# Fitting a helical minibinder to a cupin surface

The surface this binder covers is a patchwork of short strands and loops, with a glycine-rich stretch beside a nonpolar patch and charged residues around the rim. It belongs to a bacterial cupin domain-containing protein, and the binder is a 68-residue helical minibinder.

Target sequence: MTTSTEGRTVTDSASDDGRPAVVLHASEITPRQRGGGARTIPLVSQQVGAKDFLNGITMFAPGSAIPEHIHNCDESVLILKGSAVAHIDGKQYPVSVGDNSFIPAGIQHFFHNTSETEELHIFWTYASTDATRTVIATGVTTRIDEEHGTNIA

Starting binder sequence: NEEEEKEEERRMLQYMLMEVSMMDQIVQEMLDAVEKETGDEELMKMLREMLEMLEEIREMLRKMLAKQ

This is the structural model for those sequences.
Amino acid sequence: MTTSTEGRTVTDSASDDGRPAVVLHASEITPRQRGGGARTIPLVSQQVGAKDFLNGITMFAPGSAIPEHIHNCDESVLILKGSAVAHIDGKQYPVSVGDNSFIPAGIQHFFHNTSETEELHIFWTYASTDATRTVIATGVTTRIDEEHGTNIA
Amino acid sequence: NEEEEKEEERRMLQYMLMEVSMMDQIVQEMLDAVEKETGDEELMKMLREMLEMLEEIREMLRKMLAKQ
Repeated sequence: MTTSTEGRTVTDSASDDGRPAVVLHASEITPRQRGGGARTIPLVSQQVGAKDFLNGITMFAPGSAIPEHIHNCDESVLILKGSAVAHIDGKQYPVSVGDNSFIPAGIQHFFHNTSETEELHIFWTYASTDATRTVIATGVTTRIDEEHGTNIA
Repeated sequence: NEEEEKEEERRMLQYMLMEVSMMDQIVQEMLDAVEKETGDEELMKMLREMLEMLEEIREMLRKMLAKQ
């Protein structure tokens, strides 16, 4: 018997391999504090049965950014709220609500919330449940699911 | 002039705030790694103290920007 977790509605459905569809209610999930004014709501993960991708929402306080990094898989980043400057491969691209960045594996990037007053919310998707982040400044690689507390191993 | 100096100060404060937010996240990752790999209590205490200082600096910078 699987215990329901925060913000989940597990349906009566099941795929061929016994994985039910799940509705994830972001407003009912406690954000994970990431430091530096960033908070993350993990959504799709192996913990809910995903095999092929991860996604979630990260919220940035005014003026904050995460360190420049790369991934081992493709990433999609949609702006849900606010605006930012996307730093991609050393160049700057202003982005706002509805804009989507496609970032292949190995491309250095980060997003900077340049607003002095408003939060930035991004919706990210990694094209692998084995997605990693390597921070350029430190050379340290971590699994995304471990960073978010959604790993199953 | 005074307007140019204020704008330069604003840009400097914005840059410092961005950098401090990035440093905060790096230190948080270091703390997480130490906790997972060794559990070295003395090092974890030092890293938590660094996080507290970074948060104080972030708040000071935010207040300085608000006064602009």

All structures and outcomes here are computed, not measured. Each design changes the running best, initially the starting binder, and is compared with it.

## Along the first helix

Does Arg10Glu/Lys36Asn at least match the running best? No, it is predicted to fall short. The binder's Arg10 and Lys36 form salt bridges with the target's Glu116 and Glu146. Glu10 puts like charges together and Asn36 finds no steady partner, so either change could be costly.

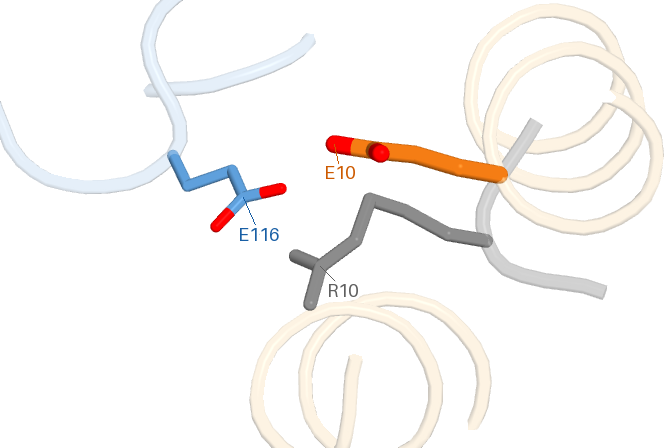
Arg10Glu beside Glu116, with the old side chain gray, the new one orange and target residues blue. Each close-up shows one of several predicted models, with close polar atoms joined by dashes; only those that persist from model to model count as bonds in the text.

Would Ile26Thr/Lys36His strengthen the binder's grip? No, the predicted grip is far weaker, and the model cannot settle on a placement. Ile26 rests on the target's Pro67 and Thr138, where threonine would offer less nonpolar surface. Histidine, usually uncharged, is also an unlikely substitute in the Glu146 salt bridge.

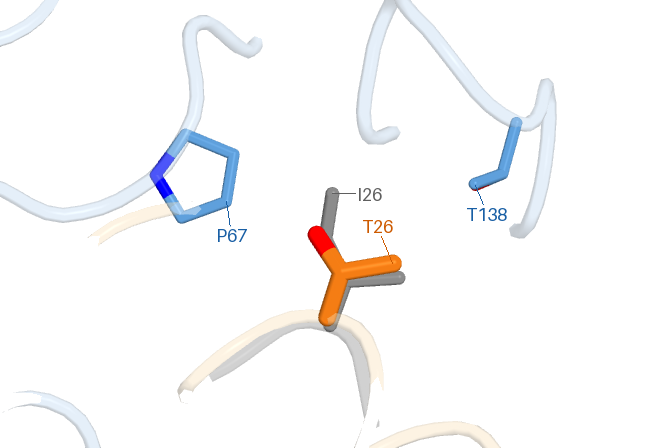
Ile26Thr with the target's Pro67 and Thr138.

Does Met18Gly/Gln25Met make a better binder? No, a much worse one in the prediction, with no reliable binding position. Glycine removes the side chain lying against the target's Phe110 and His112, and may loosen the helix. Methionine cannot reproduce Gln25's hydrogen bond to the backbone of target Ala65.

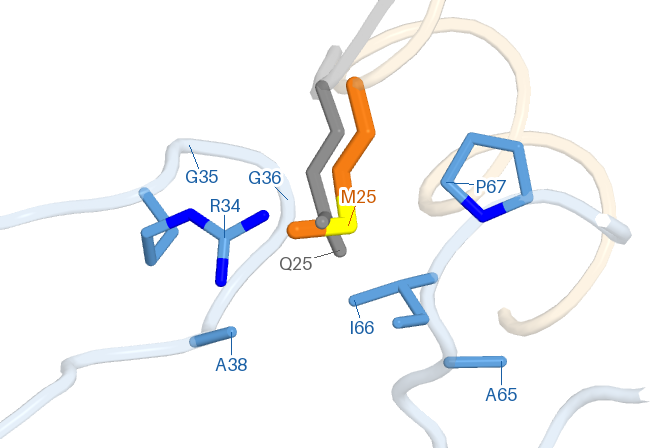
Gln25Met near the target's Gly35, Ala65, Ile66 and Pro67.

Weaker or stronger: the binder with Gln14Lys? Neither, by the prediction. Gln14's hydrogen bond to the target's Glu116 becomes a salt bridge with some packing. Exposed charge pairs compete with water, which may explain the even trade.

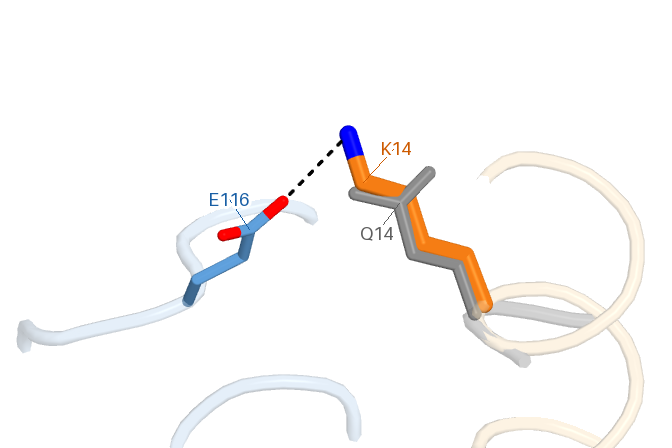
Gln14Lys beside the target's Glu116.

Does Met18Leu/Gln28Arg undermine what the running best does well? Yes, predicted binding suffers badly, and the docking becomes uncertain. Branched leucine may fit Phe110 and His112 less well than methionine. Gln28 only grazes the target's Arg34, but an arginine there could be repelled.

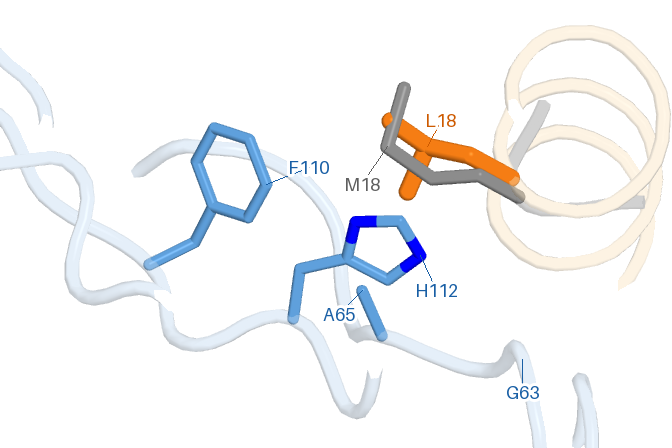
Met18Leu with the target's Gly63, Ala65, Phe110 and His112.

## The glycine-rich stretch and its neighbors

Does Asp24Asn/Gln28Phe give the target a stronger partner? Yes, a stronger one is predicted. Asn24 keeps the aspartate's contacts with the target's Gly35 and Gly36, including the hydrogen bond to the Gly36 backbone. Phe28 spreads across Gln33, Arg34 and Gly35, which glutamine largely left open. A flat ring suits such exposed backbone and is the likelier contributor, though neither change is tested alone. Both enter the running best.

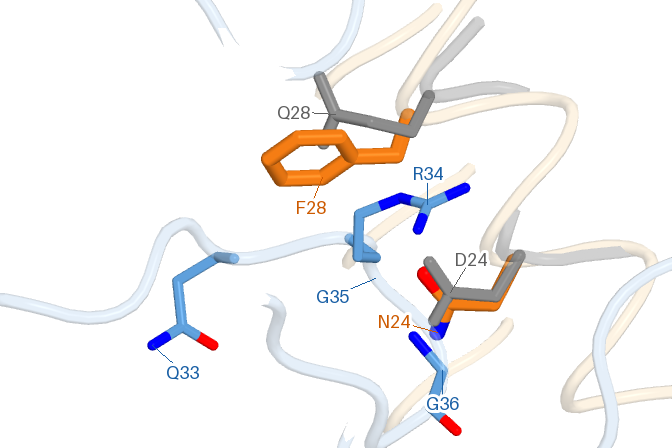
Asp24Asn/Gln28Phe along the target's Gln33, Arg34, Gly35 and Gly36.

Can Met18Ala/Ser21Trp clear the bar this sets? No, it is predicted to fall far short, without a dependable docked arrangement. Ser21 nestles against the target's Gly36 and Ser64 and hydrogen bonds to the Ala65 backbone, probably leaving little room for tryptophan. Alanine also gives up methionine's reach toward Phe110 and His112.

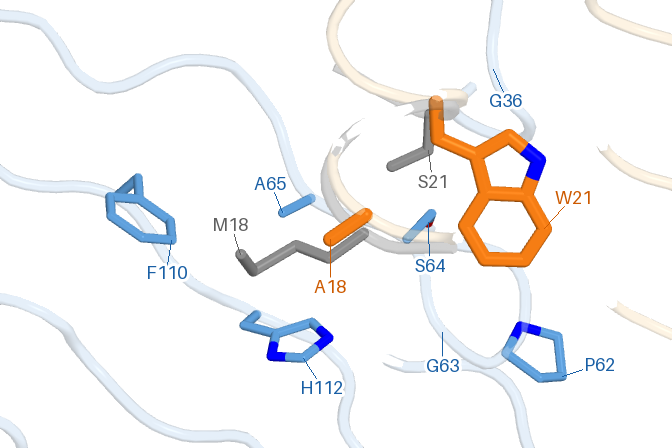
Met18Ala/Ser21Trp laid onto the earlier design's pose, near the target's Gly36, Ser64, Ala65, Phe110 and His112.

Would Ser21Gln/Arg58Lys tighten the hold? No, the modelled hold is much weaker and the binder's position unclear. Glutamine can hydrogen bond, but may be too long for serine's niche. Replacing Arg58, which touches the target's Gly36 from the second helix, is chemically the milder change.

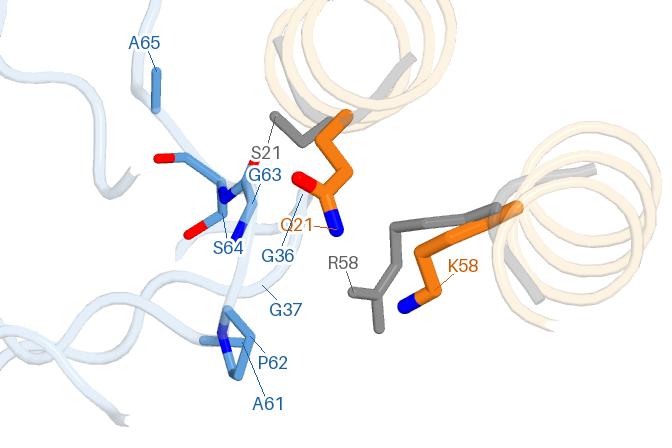
Ser21Gln/Arg58Lys near the target's Gly36, Gly37, Ser64 and Ala65.

## Around the target's Pro67

Does Leu17Tyr/Ile26Val improve the binder? No, it is predicted to be far worse. Tyr17 still meets the target's Gly63, while the shorter Val26 keeps Pro67 but loses Thr138. The binder's Ser21 also loses its hydrogen bond to Ala65, suggesting a shifted helix. A new salt bridge from binder Glu29 to target Arg133 does not compensate.

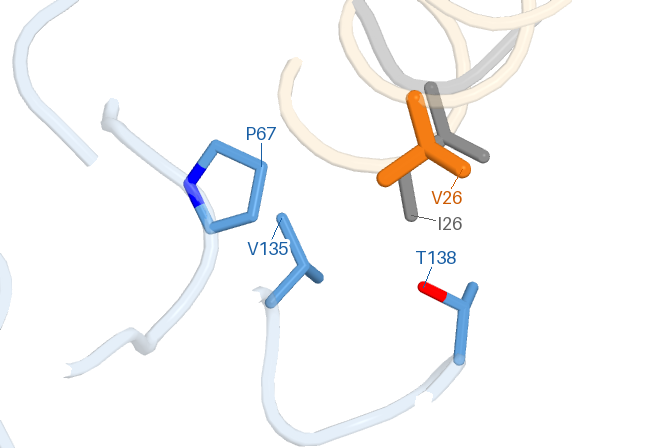
Ile26Val with the target's Pro67, Val135 and Thr138.

Is binding weaker or stronger with Met18Trp/Met22Val? Much weaker, the model predicts, and it finds no convincing placement. Met22 lies against the target's Ala65, Ile66, Pro67 and Phe110, next to Met18. Valine may leave a gap in this patch while tryptophan crowds it.

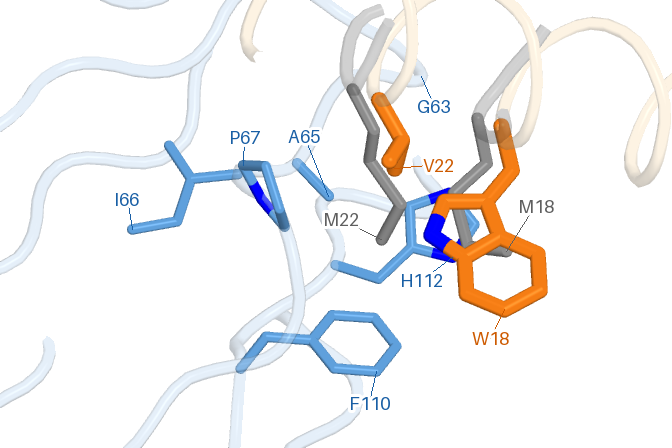
Met18Trp/Met22Val over the target's Ala65, Ile66, Pro67, Phe110 and His112.

Does Gln25Tyr undercut the running best? No, it builds on it, with stronger predicted binding. Tyrosine gives up Gly35 and the hydrogen bond to Ala65, but keeps the target's Ile66 and Pro67, leans on Arg34 and hydrogen bonds to Arg133. Its ring may cover this partly nonpolar spot better than a flexible amide does. Tyr25 is carried forward.

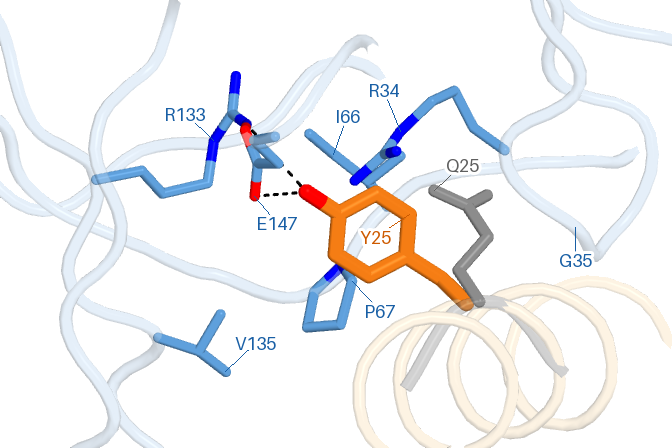
Gln25Tyr among the target's Arg34, Ile66, Pro67 and Arg133.

## Where the two helices meet the loops

Does Arg58Lys offer the target a stronger partner? No, an equivalent one in the model. Lysine only brushes the target's Gly36 and Gly37, while the binder's Arg62 gains a hydrogen bond to the Pro62 backbone. This tolerance points to Ser21Gln as the likelier problem in the earlier pairing.

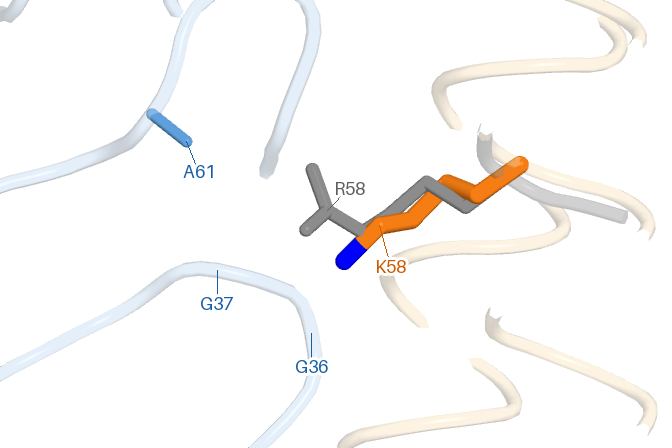
Arg58Lys near the target's Gly36, Gly37 and Ala61.

Is Gln14Lys/Asn24Asp at least as good as the running best? Yes, it is predicted to match it, so the running best stays. Lys14 again pairs with the target's Glu116. Asn24 now merely touches Gly36, and aspartate restores the backbone hydrogen bond, though the binder's Arg58 loses its contact there.

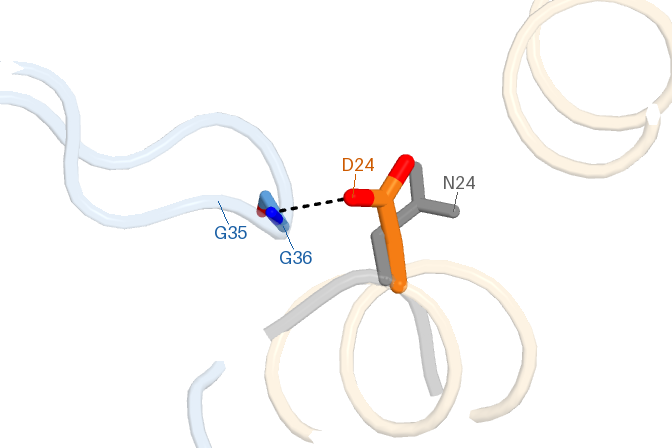
Asn24Asp beside the target's Gly35 and Gly36.

## The nonpolar patch and its edges

Would Tyr25Val strengthen the grip? No, predicted binding stays roughly where it was. Valine loses the target's Arg34 and Arg133 but keeps Ile66 and Pro67, and both it and the binder's Asn24 pick up Gly35. Tyrosine's hydrogen bond therefore looks dispensable.

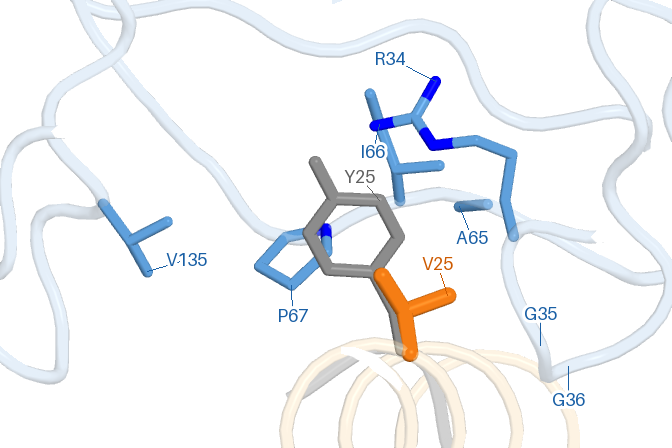
Tyr25Val with the target's Arg34, Gly35, Ile66 and Pro67.

Does Met22Phe/Tyr25Ile make a better binder? No, a far worse one by prediction. Phe22 touches the same target residues as methionine, and Ile25 the same ones as valine. Yet the binder's Ser21 loses Gly36, Ser64 and its bond to Ala65, while Gln14 gains a hydrogen bond to the target's Thr114 backbone. The rigid ring may be levering the helix out of place, although isoleucine could contribute.

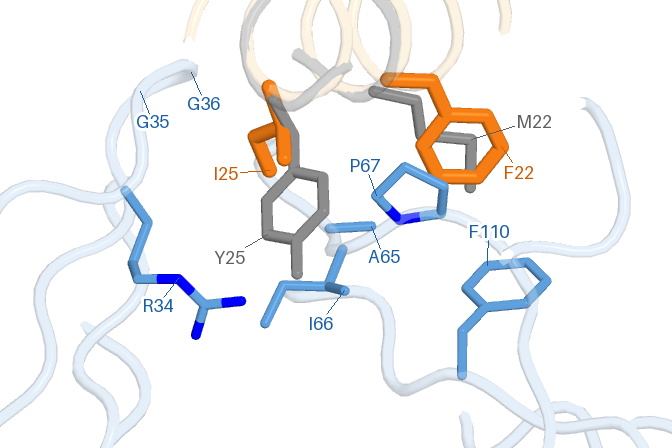
Met22Phe/Tyr25Ile near the target's Gly35, Ala65, Ile66, Pro67 and Phe110.

Weaker or stronger with Tyr25His? Neither, according to the model. The smaller ring still covers the target's Arg34, Ile66 and Pro67, and hydrogen bonds to the Arg34 backbone instead of Arg133. Quite different side chains seem able to fill this spot.

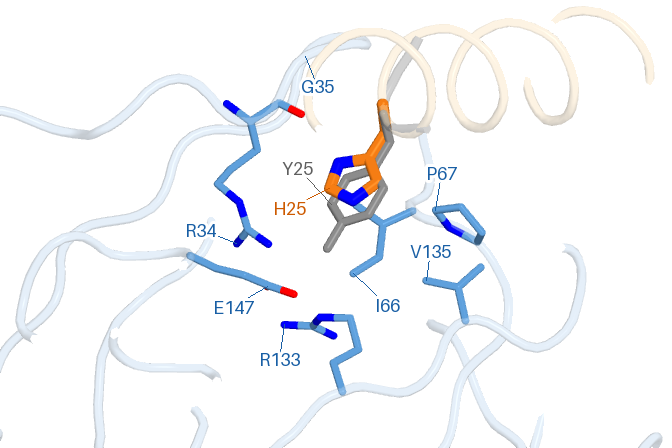
Tyr25His among the target's Arg34, Ile66, Pro67 and Arg133.

Does Met22Leu undermine the interface? Yes, predicted binding drops sharply. Leucine keeps the target's Ala65, Ile66 and Pro67 but misses Phe110, and the binder's Arg58 slips off Gly36. Together with the valine and phenylalanine designs, this suggests the site needs methionine's long, flexible, unbranched shape.

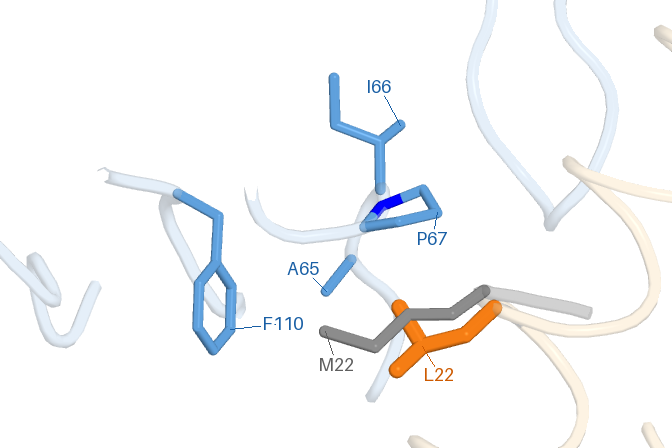
Met22Leu with the target's Ala65, Ile66, Pro67 and Phe110.

Does Met18Leu/Glu29Leu give the target a stronger partner? No, a weaker one is expected. Leu18 touches the target's His112, as Met18 does in the running best. Leu29 replaces an unfavorable charge near Glu147 with packing, and the binder's Asn24 gains Gly35. These contacts do not explain the decline.

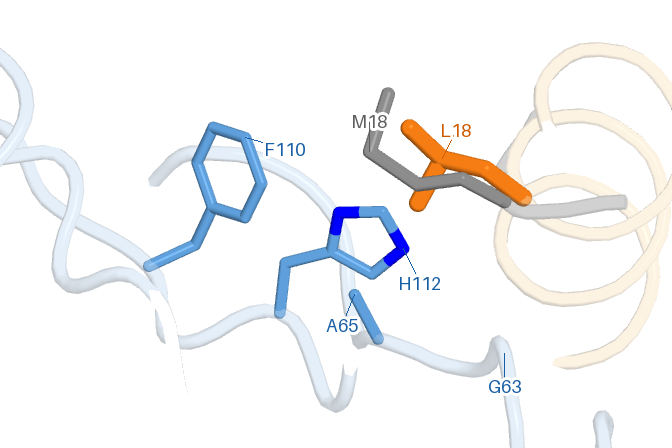
Met18Leu near the target's Gly63, Ala65, Phe110 and His112.

## Gly36 and the second helix

Does Asn24Asp/Arg58Met measure up to the running best? Yes, and it is predicted to surpass it. Asp24 regains the hydrogen bond to the target's Gly36 backbone, while Met58 makes no lasting target contact. Farther along the binder, Arg62 hydrogen bonds to the Pro62 backbone and Leu65 meets Glu116, so the second helix may be settling differently. Asn24Asp brought no gain alongside Gln14Lys, which hints at a role for Met58, but neither change is isolated. Both are kept.

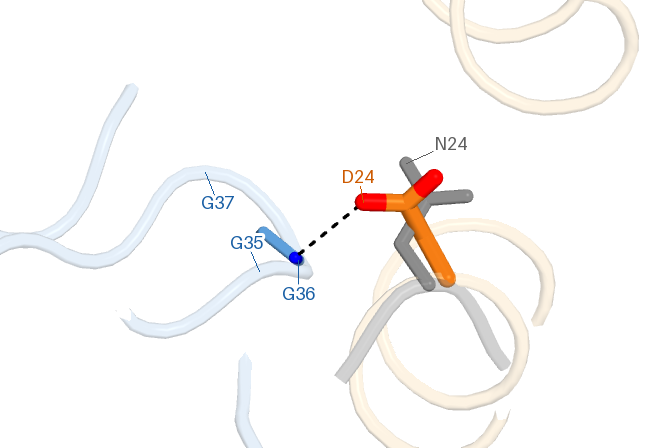
Asn24Asp with the target's Gly35, Gly36 and Gly37.

## What this target wants

That design is the overall best, with a confidently modelled interface and far better predicted binding than the start. Its net changes are Gln25Tyr/Gln28Phe/Arg58Met.

Final binder sequence: NEEEEKEEERRMLQYMLMEVSMMDYIVFEMLDAVEKETGDEELMKMLREMLEMLEEIMEMLRKMLAKQ

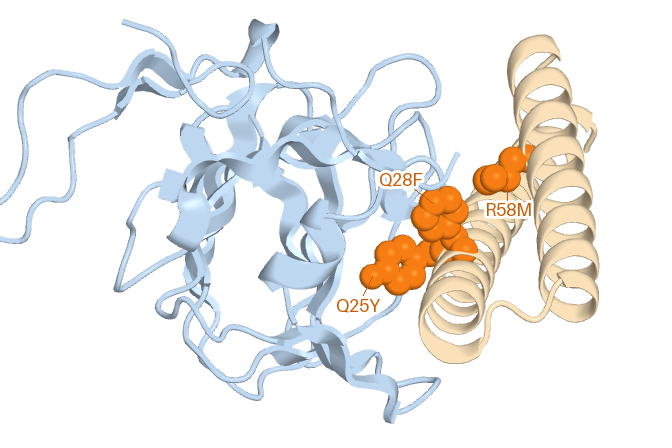
The final complex, with the target pale blue, the binder pale orange and side chains that differ from the start as orange spheres.

The predictions favor a first helix anchored by Met22 on the target's Ala65, Ile66, Pro67 and Phe110, flanked by Met18 and Ile26, with a small Ser21 bonding to the Ala65 backbone. Every design altering one of these binder positions fares worse, though only Met22Leu is tested alone.

At binder position 25, they favor covering Ile66 and Pro67 with tyrosine, histidine or valine. Phenylalanine at 28 appears to suit the target's Gln33 to Gly35 stretch, and aspartate or asparagine at 24 fits beside Gly36. Position 14 accepts glutamine or lysine, and position 58 needs no positive charge.

They argue against bulk at 21, branched or aromatic replacements at 22, smaller side chains at 26, and giving up Arg10 and Lys36 together opposite the target's Glu116 and Glu146.